Mutating an antibody Fv against a GFA family protein

A glutamate lay on a strand of the target, an acidic side chain in a site that also held several arginines. The target was a GFA family protein from Pseudomonadaceae, and the binder was an antibody Fv. Nothing was measured in a lab: every structure was predicted, and every effect was judged by computation.

Target sequence: MAESYRGACHCGLVRFEVSCMPTEVLRCHCAYCRRKGVLWHAITEAQLCIRSGKEHLREYRFGTLKARHYFCQGCGVSTFSRPAVLPESWVVNLMCVDDLQLQRIENTNSTVLH

Starting design: VH: QVQLQESGAEVMKPGASVKISCKATGYTFTKHYMEWVKQRPGHGLEWIGEISPWSGKAYYNEKFKGKATFTADTSSNTAYMQLSSLTSEDSAVYYCARGDGELGYWGQGTTLTVSS VL: DIELTQSPATLSVTPGDSVSLSCRASQSIFINLHWYQQKSHESPRLLIKYASKLESGIPSRFSGSGSGTDFTLSINSVETEDFGMYFCQQGYSSPTTFGGGTKLEIK

Binder residues carry the prefix H: (heavy chain) or L: (light chain), and target residues carry none, so H10 is a target histidine. Numbering is sequential along each chain and follows no antibody scheme.

In the starting model, H:Y33, H:S52 and H:S55 hydrogen-bonded to that glutamate, E17. H:W54 lay against the neighbouring surface, H:E50 formed a salt bridge with R6, and the light chain covered H10 to L13 and R15. Each step was made on the incumbent, the best design so far, and compared with it.

Step 1 was H:S52G, in CDR-H2, and with it the predicted affinity for the target decreased. The serine had hydrogen-bonded to E17 and R51, whereas glycine made no lasting contact. Nearby, H:W54 lost its hold on V18, S19 and Q47. Removing the hydroxyl and adding backbone freedom probably loosened the loop as well. The serine stayed.

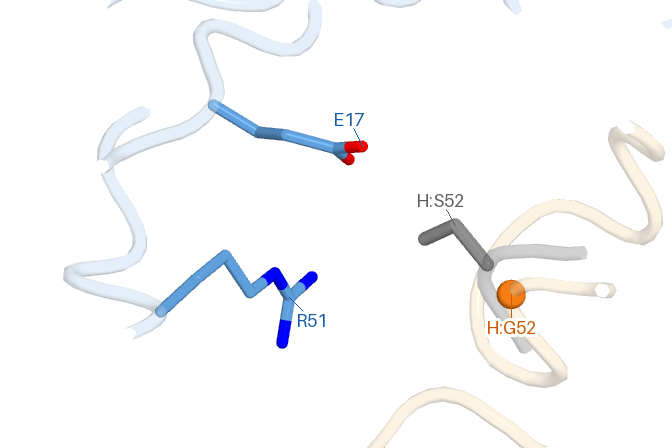
H:S52G beside E17 and R51, with the old side chain in gray, the new one in orange and target residues in blue. Here and below, any dashes link polar atoms that lie close in one sampled model; the discussion ignores those that don't recur across predictions.

In step 2, the L:Y50I variant, modelled in complex with the target, seemed about equal as a binder. The CDR-L2 tyrosine had rested against L13, while isoleucine only grazed L13 and H56. The ring's contact apparently counted for little in this pose, and the mutation was not carried forward.

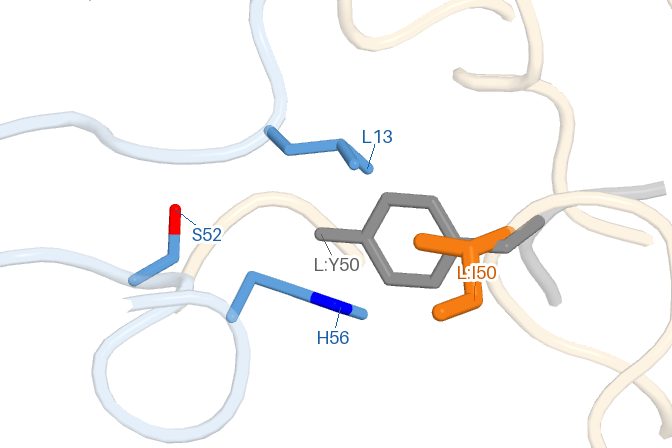
L:Y50I with target residues L13, S52 and H56.

Step 3 made mutant H:S55D; predicted binding was greatly diminished. This CDR-H2 serine had hydrogen-bonded to E17, and the variant could not be placed reliably on the target. A carboxylate beside E17 might be repelled, though the larger side chain could also have mattered. The incumbent stood.

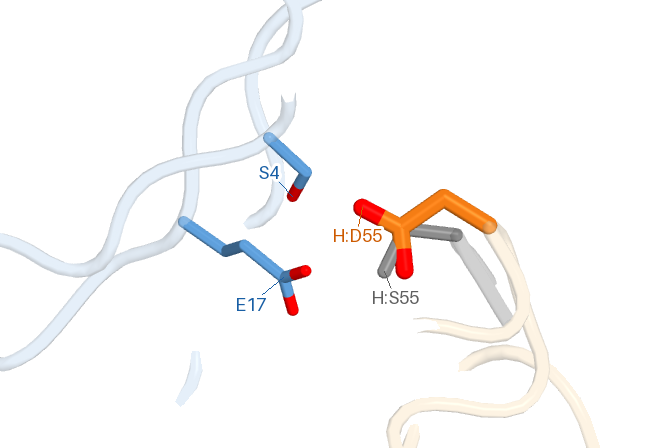
H:S55D laid onto the earlier design's pose, near target residues S4 and E17.

For step 4, the model suggested that H:Y33P severely hindered recognition of the target. The CDR-H1 tyrosine had lain against R6 and R51 and hydrogen-bonded to E17. No trustworthy complex emerged with proline, which lacks both the aromatic ring and the hydroxyl and also constrains the backbone. Any of these could have contributed, and the mutation was dropped.

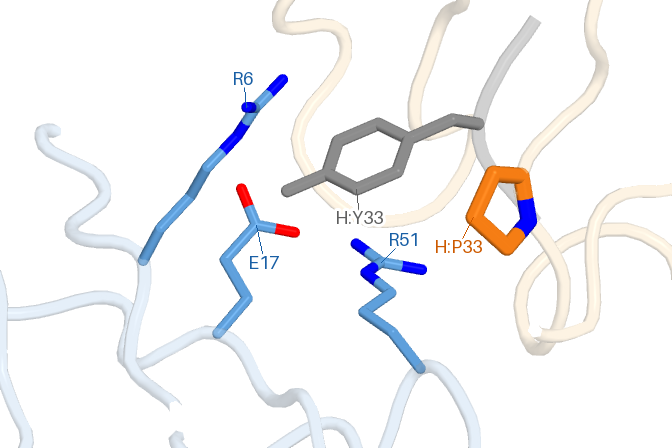
H:Y33P with target residues R6, E17 and R51.

Step 5 combined H:S55R with H:D100V and left predicted binding basically where it was. Arginine gave up the hydrogen bond to E17 and leaned on S19. In CDR-H3, the aspartate had touched R51 and made a backbone hydrogen bond to S52, while valine sat against R15, R51 and S52. New packing may have offset the lost bonds, but the two effects could not be separated. Neither mutation was kept.

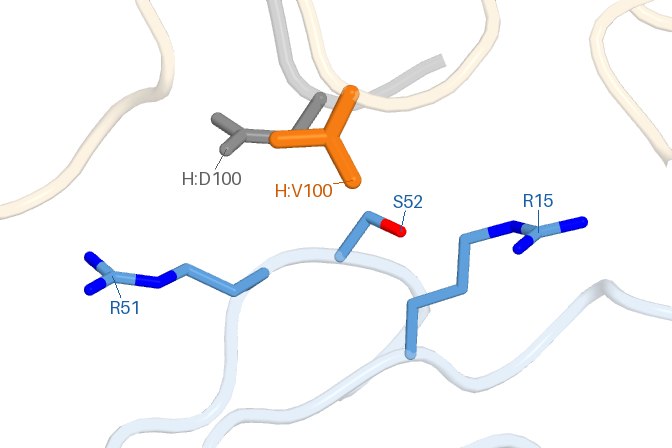
H:D100V with target residues R15, R51 and S52.

Carrying H:D100N and L:Y92R in step 6, the binder was predicted to bind less readily. Asparagine retained the aspartate's contacts and added a hydrogen bond to the R51 backbone. In CDR-L3, arginine still reached H10 and C11, but lost the tyrosine's contact with G12 and its backbone hydrogen bond to R15. L:F30 also moved from H10 to L13. The light-chain losses were a plausible cause, although neither mutation was tested alone. Both were discarded.

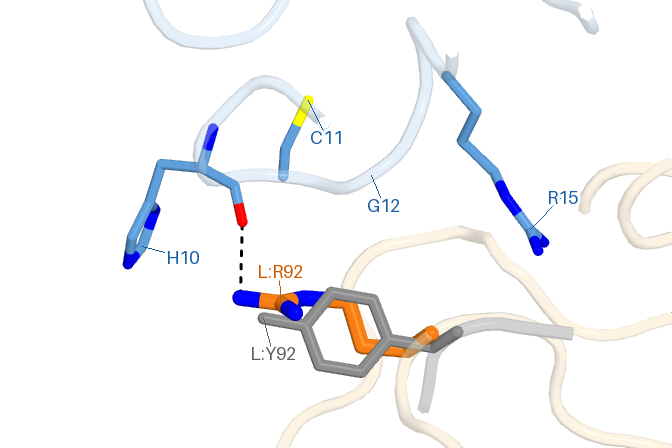
L:Y92R with target residues H10, C11, G12 and R15.

Step 7 paired H:W54F with L:N32I, and the expected affinity increased. The smaller ring in CDR-H2 let go of V18 but still covered E17, S19, Q47, L48 and C49. In CDR-L1, isoleucine exchanged a hydrogen bond to the C11 backbone for packing against G12 and L13, a reasonable setting for a nonpolar side chain.

The pose shifted too. H:E50 gained a salt bridge with R51 and L:F30 reached L13, while H:E102 came near the like-charged E55. R51 lost its hydrogen bonds with H:S52 and the H:K31 backbone, along with its close contact with H:D100. Neither mutation could be credited alone, and the double mutant became the incumbent.

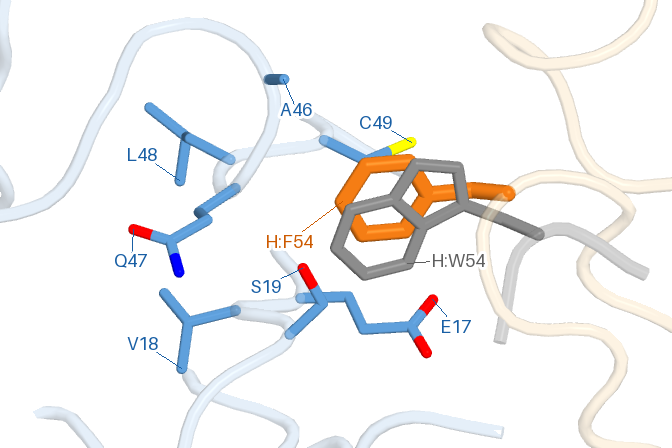
H:W54F with target residues E17 to S19 and A46 to C49.

In step 8, the variant with H:D100H and H:G101L, modelled with the target, seemed a far weaker binder. Both CDR-H3 residues had only brushed the region around R51 and S52, and the variant found no dependable pose. Such faint contacts did not explain so large a loss. There may have been no room for bulkier side chains, or the loop may have needed glycine's flexibility. The pair was rejected.

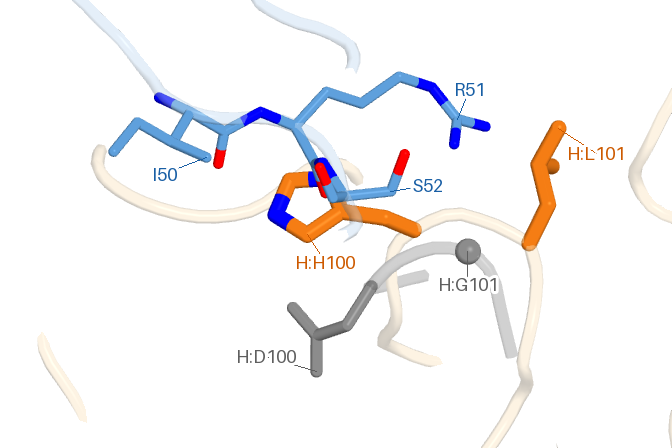
H:D100H and H:G101L laid onto the earlier design's pose, near target residues I50, R51 and S52.

Step 9 made mutant H:K57N; computed binding was roughly preserved. The CDR-H2 lysine had hydrogen-bonded to the backbone of S4, and asparagine also bonded to that residue. A neutral polar group apparently served as well as a positive one here. The incumbent retained its lysine.

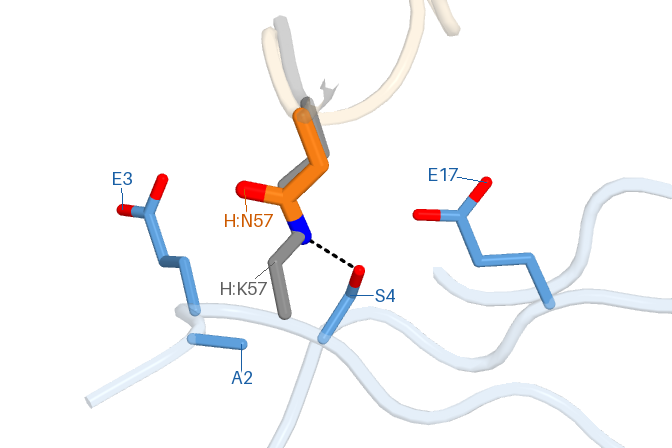
H:K57N with target residues A2, E3, S4 and E17.

For step 10, the model suggested that H:Y33F with H:S52T strongly hindered recognition. Both original residues had hydrogen-bonded to E17, and the variant's placement was too uncertain to read new contacts. Phenylalanine kept a ring for R6 and R51 but lacked the hydroxyl, while threonine kept a hydroxyl but added a methyl beside it. Disturbed bonding around E17 was a likely cause, through either mutation or both. Neither was carried forward.

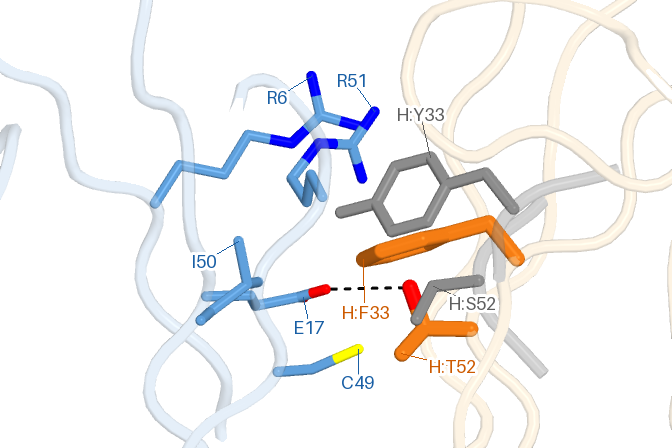
H:Y33F and H:S52T with target residues R6, E17, C49, I50 and R51.

Step 11, H:S55N, pushed predicted binding sharply downward. The serine had bonded to E17, and asparagine, like aspartate before it, gave no credible complex. Since asparagine is neutral, charge repulsion could not account for both results. Nor could size alone, since arginine had been tolerated alongside H:D100V. Perhaps side chains that branch near the backbone crowded E17, whereas a long, flexible one could turn toward S19. The serine remained.

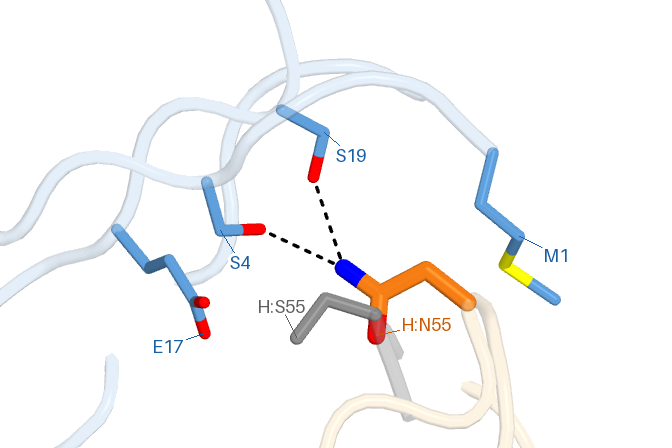
H:S55N with target residues M1, S4, E17 and S19.

Carrying H:K31V in step 12, the binder was expected to bind much less readily. The CDR-H1 lysine had only skimmed E45, L48, C49 and I50, and the model could not settle the valine variant on the target. The contacts offered little explanation. Losing a positive charge near E45, or placing a beta-branched residue in the loop, might have mattered. The mutation was set aside.

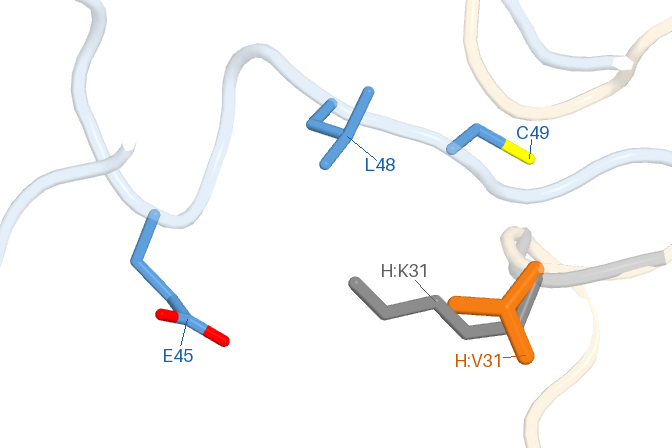
H:K31V with target residues E45, L48 and C49.

Step 13 joined H:F54Y and H:G99S, and predicted affinity fell steeply. The phenylalanine had covered E17, S19 and Q47 to C49, while the CDR-H3 glycine had scarcely met R51. No reliable arrangement was found for the variant. Each mutation added a hydroxyl, one on a packed ring and one where there had been no side chain, and either might have fitted poorly. The incumbent was unchanged.

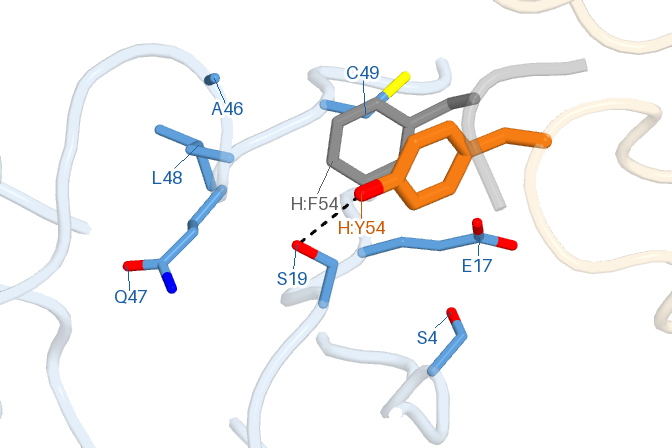
H:F54Y with target residues S4, E17, S19 and A46 to C49.

In step 14, the L:Y92K variant, modelled in the complex, seemed a stronger binder. By this point the tyrosine's only steady contact was a backbone hydrogen bond to R15. Lysine preserved it and added a hydrogen bond to the C11 backbone, which probably explained the gain. The arginine of step 6 had also been positive but had lost the R15 bond, so geometry may have mattered more than charge, though that variant had a second mutation and an earlier background. L:Y92K joined the incumbent.

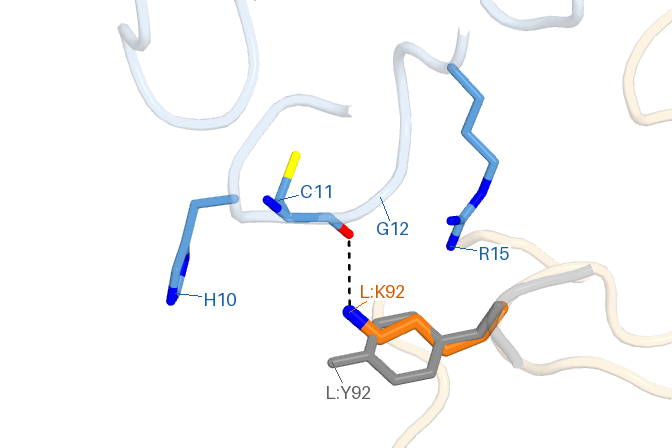
L:Y92K with target residues H10, C11, G12 and R15.

Step 15, H:F54M, pushed predicted binding upward. Methionine lost the ring's contact with A46 but still lay against E17, S19, Q47, L48 and C49. Elsewhere, H:K31 gained a salt bridge with E45 and a hydrogen bond to its backbone, H:Y33 reached C49, and H:K57 came away from S4. A slimmer, flexible side chain may have let CDR-H1 settle closer while keeping the patch covered. The mutation was kept.

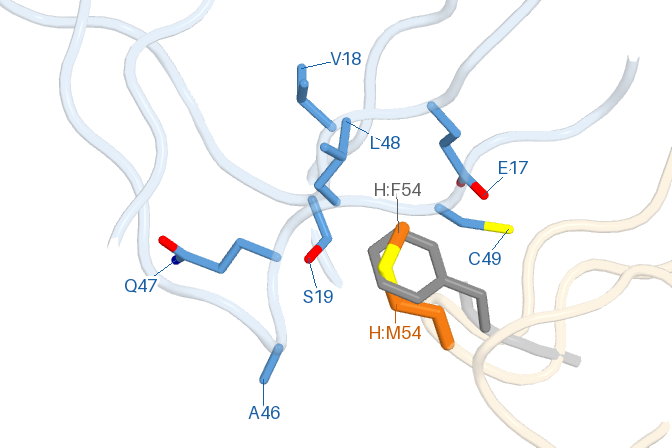
H:F54M with target residues E17 to S19 and A46 to C49.

That variant was the best design overall. It differed from the start by H:W54M (reached through phenylalanine), L:N32I and L:Y92K. It was predicted to bind far better than the starting design, and its interface was modelled with confidence.

Final design: VH: QVQLQESGAEVMKPGASVKISCKATGYTFTKHYMEWVKQRPGHGLEWIGEISPMSGKAYYNEKFKGKATFTADTSSNTAYMQLSSLTSEDSAVYYCARGDGELGYWGQGTTLTVSS VL: DIELTQSPATLSVTPGDSVSLSCRASQSIFIILHWYQQKSHESPRLLIKYASKLESGIPSRFSGSGSGTDFTLSINSVETEDFGMYFCQQGKSSPTTFGGGTKLEIK

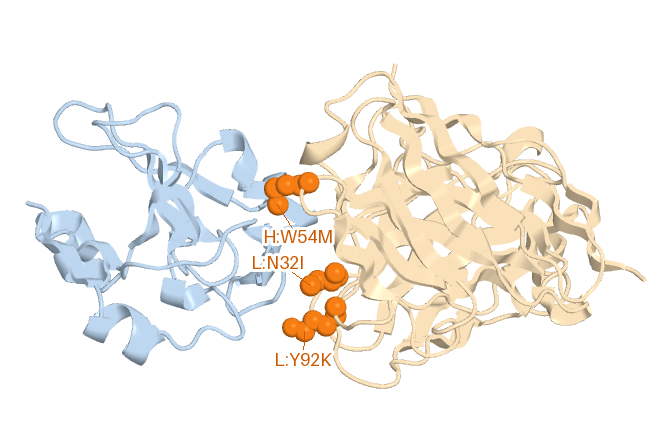
The whole final complex, with the target in pale blue, the binder in pale orange and the side chains that differ from the start as orange spheres.

Taken together, the predictions favored hydroxyl groups around E17, supplied by H:Y33, H:S52 and H:S55. Beside them, H:54 did best with a nonpolar side chain, flexible methionine ahead of phenylalanine. Complementary charges surrounded this centre in the final model: H:E35 and H:E50 with R51, H:E50 with R6, H:K31 with E45, and L:K49 and L:K53 with E55. Of these, only H:K31 was tested by mutation. At the C11 to L13 loop, the favored design offered nonpolar L:F30, L:I31 and L:I32, with L:K92 bonding to the C11 backbone and R15. L:50 and H:57 each tolerated the one substitution tried.

The predictions argued against glycine at H:52, proline at H:33, aspartate or asparagine at H:55, and valine at H:31. On the weaker evidence of paired mutations, they also favored keeping the hydroxyl of H:Y33, adding none at H:54, and leaving the CDR-H3 glycines H:G99 and H:G101 in place near R51.